Changing a nanobody against an ABM domain-containing protein

The starting design is a 126-residue nanobody modelled against an ABM domain-containing protein. All three CDR loops rest on a helical stretch of the target, and CDR3 also reaches the neighboring strands.

Target sequence: MILVVFEAVPTEIGRQTYLEHAAMLGPRLDGVDGFVSVERYENLARPGHLLSLSTWQDMAAVDAWRRDDGHRMAQAVGRSGVFADYRLRIATTLRDYGLNRRAEAPADAL

Starting nanobody: QVQLQESGGGLVQAGGSLTLSCAVSGLISDILGIGWFRQAPGKEREFVAAIFMSSGSTYYTDSVKGRFTISRDNAKNTVFLQMNSLKPEDTAVYYCAAQRLNNFYNIRSEKGYDYWGQGTQVTVSS

Co-folded model of the target and the binder:
Amino acid sequence: MILVVFEAVPTEIGRQTYLEHAAMLGPRLDGVDGFVSVERYENLARPGHLLSLSTWQDMAAVDAWRRDDGHRMAQAVGRSGVFADYRLRIATTLRDYGLNRRAEAPADAL
Amino acid sequence: QVQLQESGGGLVQAGGSLTLSCAVSGLISDILGIGWFRQAPGKEREFVAAIFMSSGSTYYTDSVKGRFTISRDNAKNTVFLQMNSLKPEDTAVYYCAAQRLNNFYNIRSEKGYDYWGQGTQVTVSS
């Protein structure tokens, strides 16, 4: 499993364009091979600092989507930067467990 | 604060047309998009269509594609749902709803909408 962590600070001008693009992300990703999930968050201590967390089966799917999604965002904005700042991290999962998903939980995990 | 008022519902024959209006007032600058939902008797409320306030981009559920058109006037305070080729299964209470900029649920989910109108009845007779 591949995690894509995208941290973004949209510009004031680009904020609504970015948020409209983000609201369509789930519907656009339905049925895409290698896509698993996407969730979006806002930093509670820093309003306007956003995080997108997506889960993918492999890097080929991530690379194909990243190129397509970047192209769509550039078309939506056209002539101005959407972001004042951003950071993207691509990672592999070492353990995946939760309250009810226990197979990979360490023996001392709650 | 955002307020939504639906109008234009009524009784129409199958194959007919009807236009619903959603008047939007209050803090409109906080709104990402406007959606239409419907609830038939004994059914859960379902997504119909949505329009984004800045781009004007639209999205439709499959059962209404090609028959329904969502639009917004240039005054930016009214959203319309043009319903053509109406069928008895389109009979429902239709709600307009508004998604805030900071609501991160997808546009098809009821959880994505922070403000709701009271609904308008559409009845399609055979």

Numbering is sequential along each chain, with no antibody scheme applied. Binder L32, F52 and L101 gather around target L19 and E20, while binder F104 lies on the strands. The structures are computed, and every effect on binding is a judgment from a prediction model's assessment of the interface, not a measurement. Each trial starts from the best design so far, called the parent.

Trial 1 combines S54->V in CDR2 with L101->P and N102->F in CDR3. S54 touches target Q16 and makes a backbone hydrogen bond to E20, L101 lies against target Q16 and L19, and N102 hydrogen bonds to target R15. The set is computed to be unfavorable, and no reliable pose emerges. Proline may distort the loop, but the three effects cannot be separated.

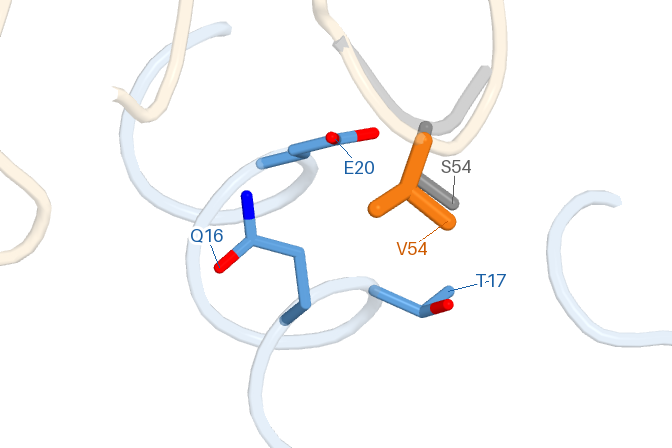
S54->V near target Q16, T17 and E20, with the old side chain gray, the new one orange and target residues blue. Dashes in these pictures mark polar contacts in a single prediction; the text follows the consensus of the predictions, so the two can differ.

Trial 2 makes L32->N in CDR1, plus N102->E and F104->A. L32 covers target L19 and E20, N102 bonds to target R15, and F104 rests on target R40, Y41, E42 and L50. This variant is predicted to bind more weakly and cannot be placed with confidence. Removing two large hydrophobic side chains is a plausible cause.

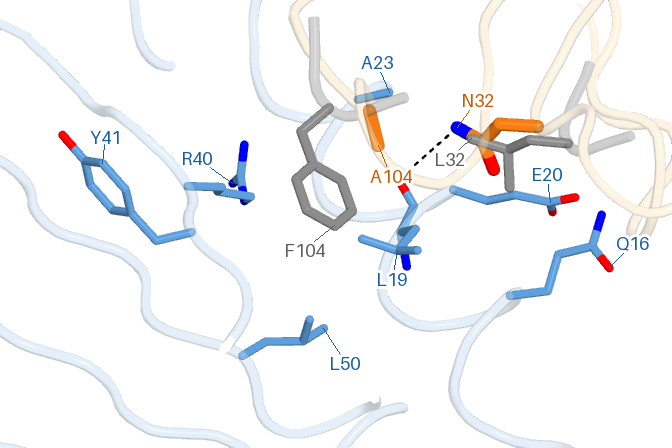
F104->A and L32->N with target L19, E20, R40, Y41 and L50.

Trial 3 tries Y59->R, replacing a CDR2 ring that lies on target M24 and P27. The change is computed to be unfavorable. The pose is uncertain, but a long, charged side chain probably suits that nonpolar patch poorly.

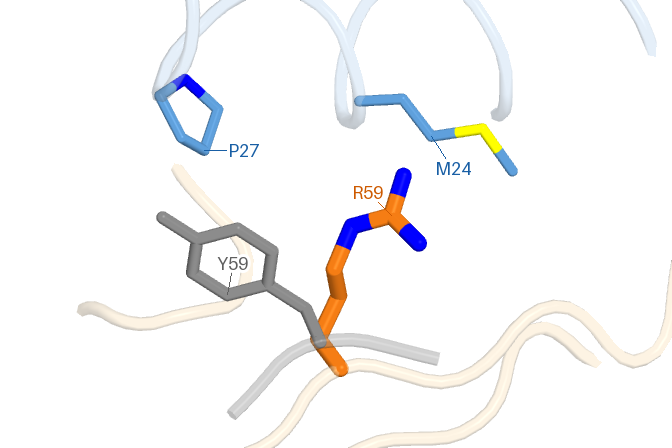
Y59->R beside target M24 and P27.

Trial 4 brings together S55->T, N102->H and F104->Y. S55 in CDR2 hydrogen bonds to target E20 through both backbone and side chain, N102 bonds to target R15, and F104 covers the strands. The prediction is weaker binding, with no dependable pose. Each replacement adds some bulk, so crowding is possible.

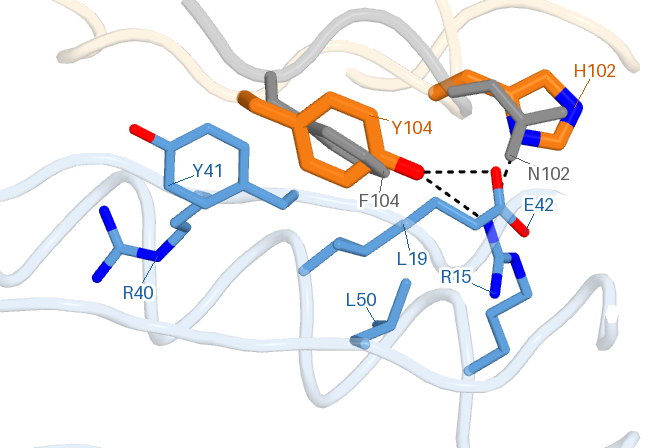
F104->Y and N102->H with target R15, R40, Y41, E42 and L50.

Trial 5 introduces F52->V, F104->W and N106->F. F52 in CDR2 sits on target E20, A23 and M24, F104 sits on the strands, and N106 in CDR3 only grazes target A23 and P27. Together they are computed to be unfavorable. Without a trustworthy pose, loss of the F52 ring is only one candidate explanation.

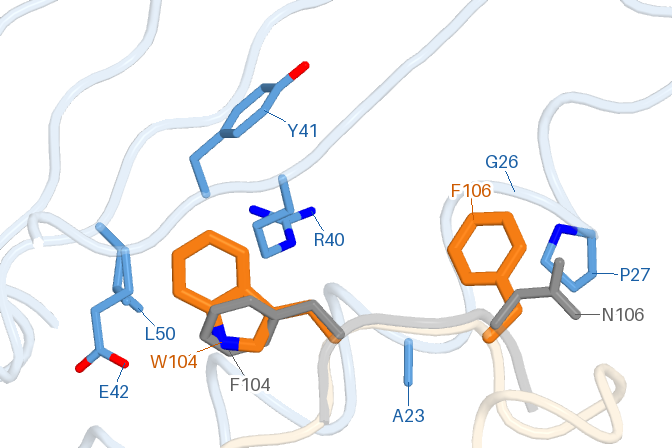
F104->W and N106->F laid onto the parent's pose, near target A23, P27, R40 and Y41.

Trial 6 is L32->V alone, at the contact with target L19 and E20. The nanobody is predicted to bind more weakly, and its placement becomes uncertain. Valine is still hydrophobic, which suggests that leucine's reach or shape matters.

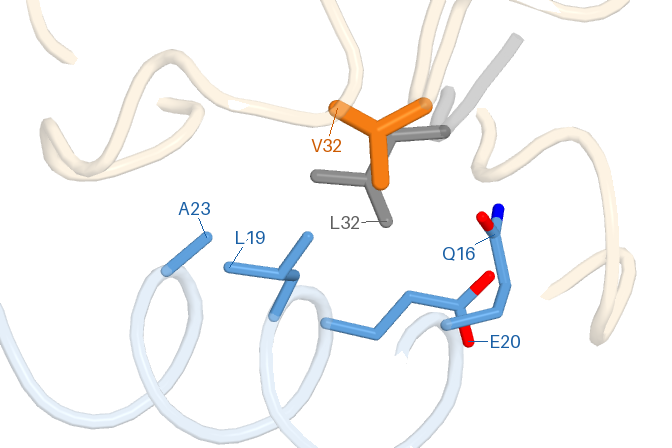
L32->V with target Q16, L19, E20 and A23.

In trial 7, L101->Y replaces the leucine lying against target Q16 and L19. This is computed to be unfavorable and yields no convincing complex. The rigid ring may be hard to fit beside the helix.

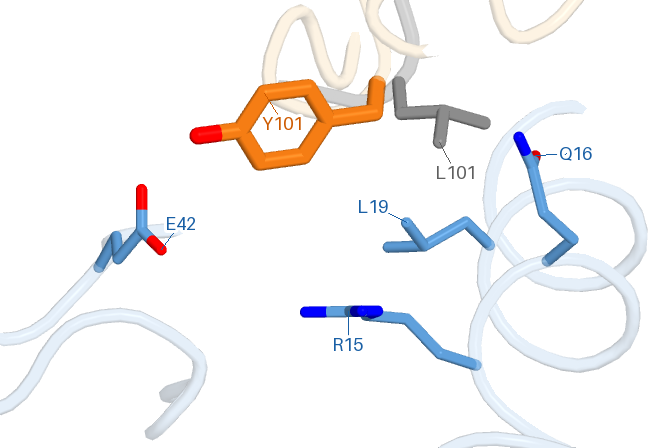
L101->Y near target R15, Q16, L19 and E42.

Trial 8 makes L101->R at the same contact with target Q16 and L19. Binding is again predicted to be weaker, with the pose unresolved. Nearby target R15 could repel arginine, although extra size would account for both this result and the tyrosine one.

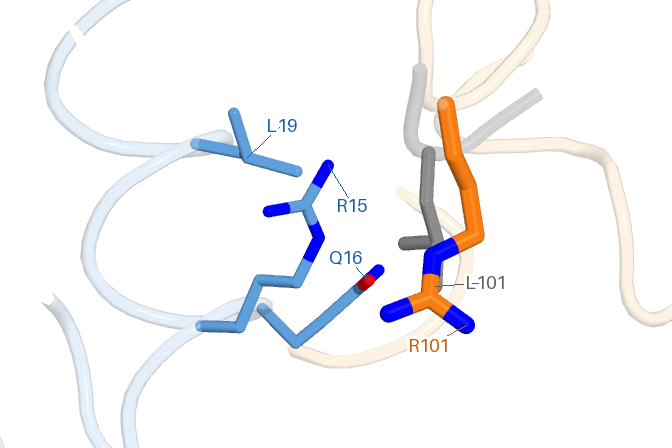
L101->R near target R15, Q16 and L19.

Trial 9, F52->H, swaps the ring that covers target E20, A23 and M24. The swap is computed to be unfavorable and leaves no reliable contacts to inspect. Histidine is smaller and more polar, so it likely makes a poorer partner for alanine and methionine.

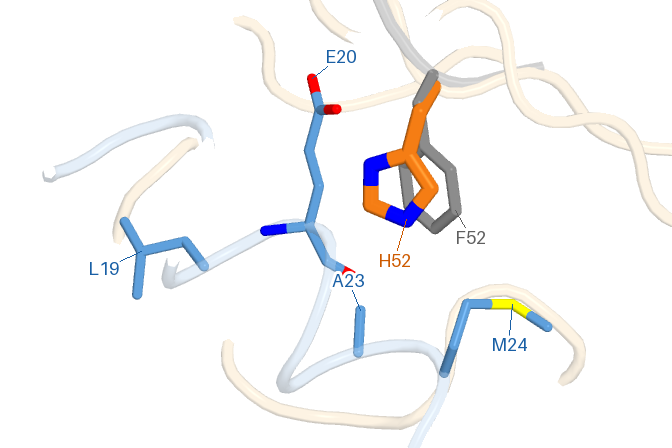
F52->H laid onto the parent's pose, with target L19, E20, A23 and M24.

Trial 10 isolates L32->N, where leucine meets target L19 and E20. The variant is predicted to bind more weakly and has no settled pose. Taken with the valine result, this suggests that the position needs both length and nonpolar character.

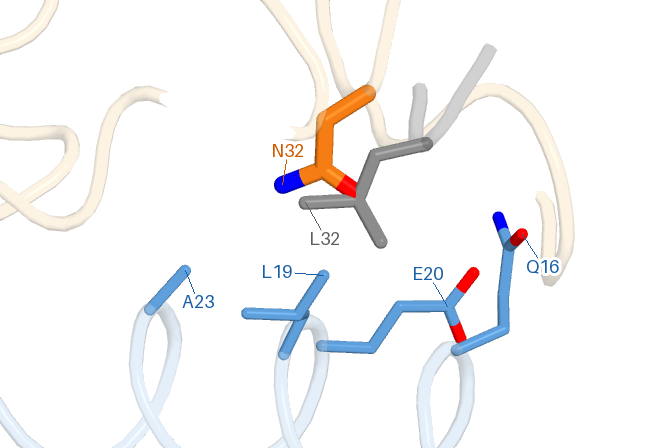
L32->N with target Q16, L19, E20 and A23.

Trial 11 makes S54->D, where serine touches target Q16 and bonds through its backbone to E20. The change is computed to be unfavorable. The model cannot place the binder firmly, but repulsion between aspartate and target E20 is a reasonable inference.

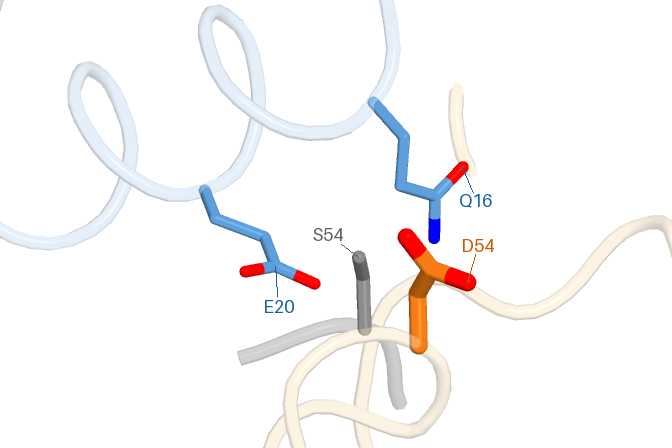
S54->D beside target Q16 and E20.

Trial 12, I107->V, shortens a CDR3 side chain resting on target M24. The variant is predicted to bind more tightly and becomes the parent. V107 keeps target M24, adds P27 and forms a backbone-to-backbone hydrogen bond with target A23. Elsewhere, binder I31 gains a backbone hydrogen bond to target Q16, and binder L101 leaves target L19. The smaller residue may let the loop settle closer to the helix.

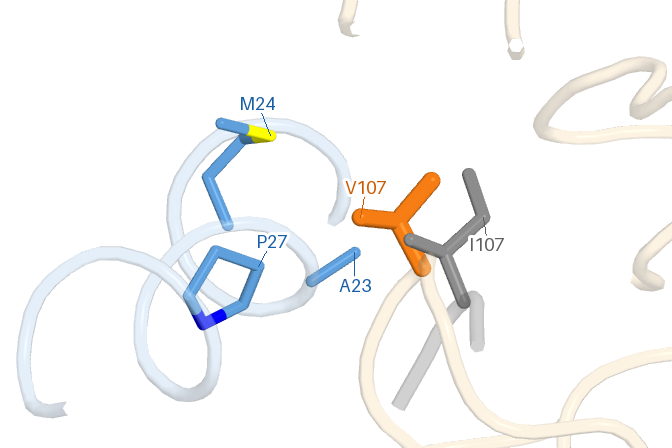
I107->V with target A23, M24 and P27.

Trial 13 makes S54->L, at the serine that meets target Q16 and E20. It is computed to be favorable and is carried forward. L54 retains both the packing and the backbone bond, while binder I31 loses its bond to target Q16. No new partner explains the gain, though leucine may bury more of that glutamine.

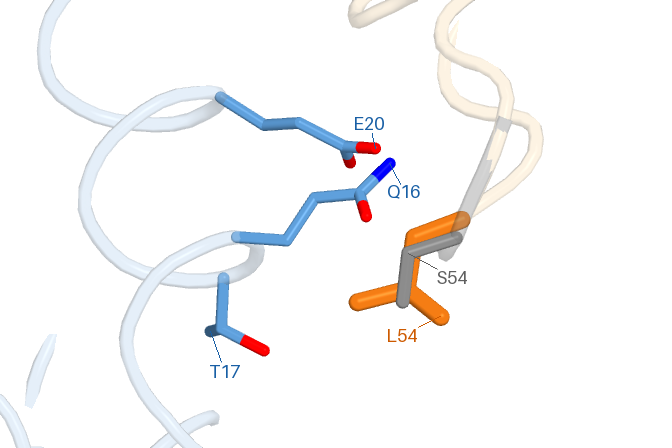
S54->L near target Q16, T17 and E20.

In trial 14, Y59->N replaces the ring on target M24 and P27. The change is computed to be roughly neutral, so the parent stays. N59 touches only target M24, binder F104 loses target Y41, and binder R108 loses its salt bridge to target D30. The ring seems dispensable here, suggesting that the earlier Y59->R result reflects arginine itself.

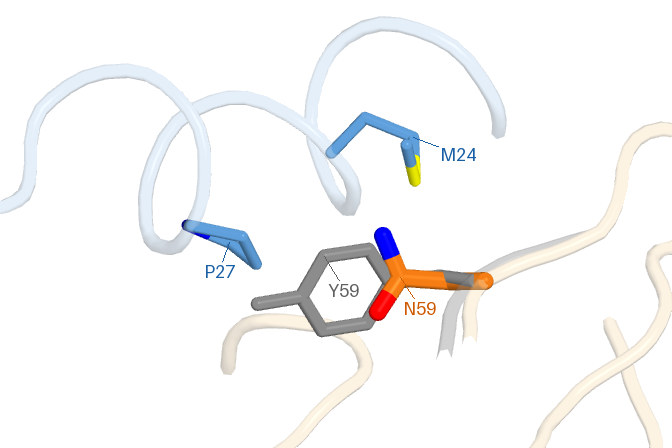
Y59->N beside target M24 and P27.

Trial 15 combines L32->S, N106->Y and V107->F. L32 covers target L19 and E20, N106 now leans on target P27, and V107 engages target A23, M24 and P27. This variant is predicted to bind far more weakly, with no credible pose. Serine may give up the packing at 32, and phenylalanine may crowd 107, but neither is tested alone.

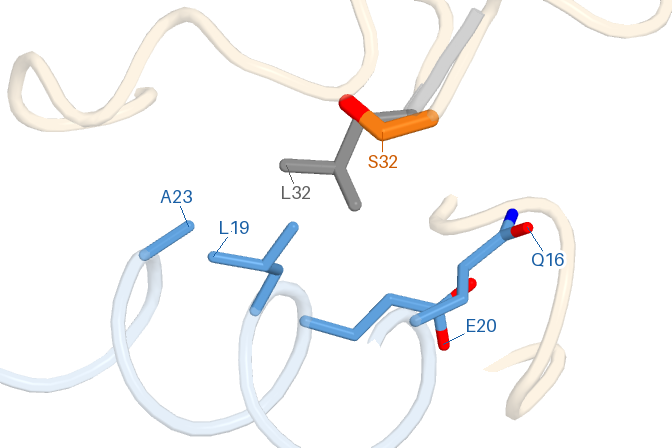
L32->S laid onto the parent's pose, with target Q16, L19, E20 and A23.

Trial 16 changes consecutive CDR3 residues with F104->L, Y105->G and N106->W. In the parent, F104 contacts target L19 and the strands, with a backbone hydrogen bond to target R40. Y105 only brushes that arginine, and N106 touches target P27. The combination is computed to be favorable and becomes the parent. L104 loses target L19 but keeps the strand contacts and the bond, and G105 makes little contact. W106 spreads across target A23, L25, G26, P27, V38 and R40. Its broad ring, bridging helix and strand, plausibly helps, but the gain belongs to the three changes together.

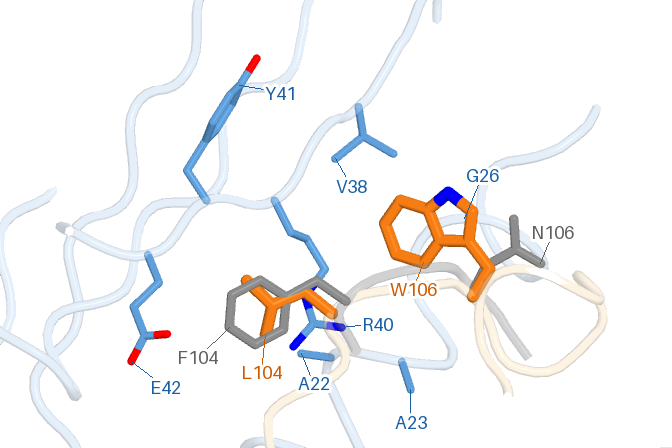
F104->L and N106->W with target A23, G26, V38, R40, Y41 and E42.

Trial 17 makes L54->S, W106->N and V107->L. L54 meets target Q16 and E20, W106 spans helix and strand, and V107 bonds to target A23 and touches M24. The set is computed to be strongly unfavorable. S54 keeps the same partners, N106 reaches only target G26, and L107 keeps the backbone bond while trading target M24 for P27. Lost tryptophan packing is the most visible difference, though all three changes may contribute.

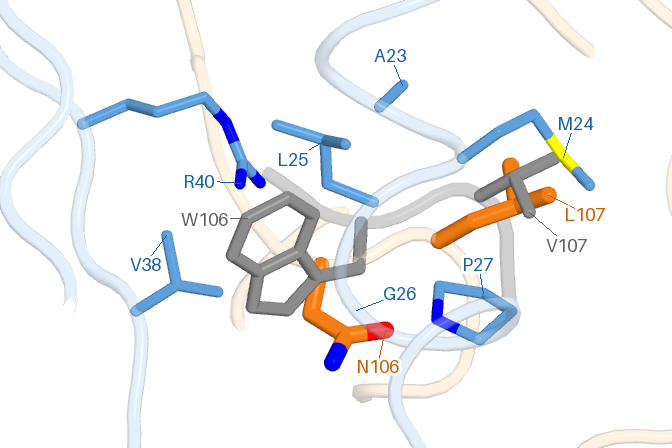
W106->N and V107->L with target A23, M24, G26, P27, V38 and R40.

Trial 18, R108->I, replaces a CDR3 arginine that lies on target P27 and forms a salt bridge with target D30. The result is predicted to bind more tightly, and the change is kept. I108 stays on the proline, with no salt bridge. A compact hydrophobic side chain may fit that ring better, and a salt bridge can yield little once its charges have shed water.

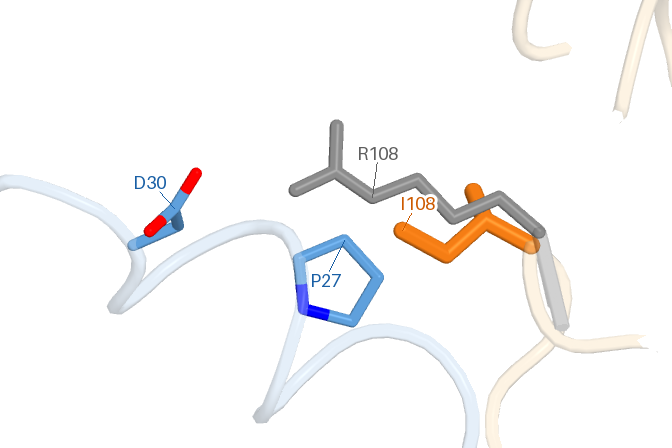
R108->I beside target P27 and D30.

Trial 19 combines L54->S, Q99->N and W106->N. L54 meets target Q16 and E20, Q99 in CDR3 skims target A23, and W106 bridges helix and strand. Binding is predicted to be much weaker, so the parent stands. S54 keeps its partners, N99 has no persistent contact, and N106 touches target G26 and P27 while hydrogen bonding to the G26 backbone and to D30. Binder S57 and V107 pick up target M24 and P27, respectively, but binder L104 loses target E42 and L50. The new bonds apparently cannot make up for the lost packing, although no single change is isolated.

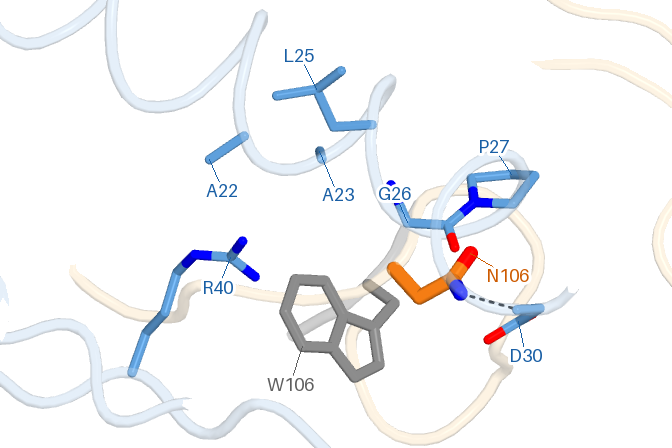
W106->N with target A23, L25, G26, P27, D30 and R40.

The best design comes from trial 18 and carries S54->L, F104->L, Y105->G, N106->W, I107->V and R108->I. It is predicted to bind far more tightly than the start, with a confidently modelled interface.

Final nanobody: QVQLQESGGGLVQAGGSLTLSCAVSGLISDILGIGWFRQAPGKEREFVAAIFMLSGSTYYTDSVKGRFTISRDNAKNTVFLQMNSLKPEDTAVYYCAAQRLNNLGWVISEKGYDYWGQGTQVTVSS

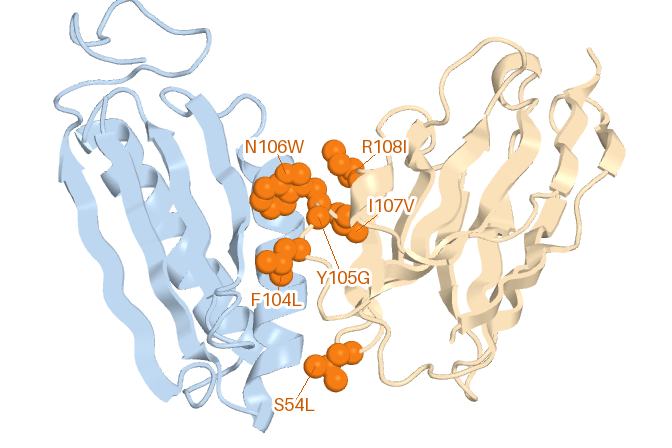
The whole final complex, with the target pale blue, the binder pale orange and side chains that differ from the start as orange spheres.

Against this target, the predictions favor well-sized hydrophobic side chains supported by backbone hydrogen bonds. Along the helix, that means binder L32 on target L19 and E20, binder F52 on target A23 and M24, and binder L54 and L101 on target Q16, with binder L54 and S55 bonding to target E20. In CDR3, they favor L104, G105 and W106 as a set linking the strands to the helix, a small valine at 107 whose backbone bonds to target A23, and isoleucine at 108 against target P27.

The predictions argue against shorter or polar residues at binder position 32, histidine at 52, a negative charge at 54, arginine at 59, and tyrosine or arginine at 101. The Y59 ring and the salt bridge to target D30 each appear expendable, whereas both combinations that give up L54 and W106 are predicted to bind far more weakly.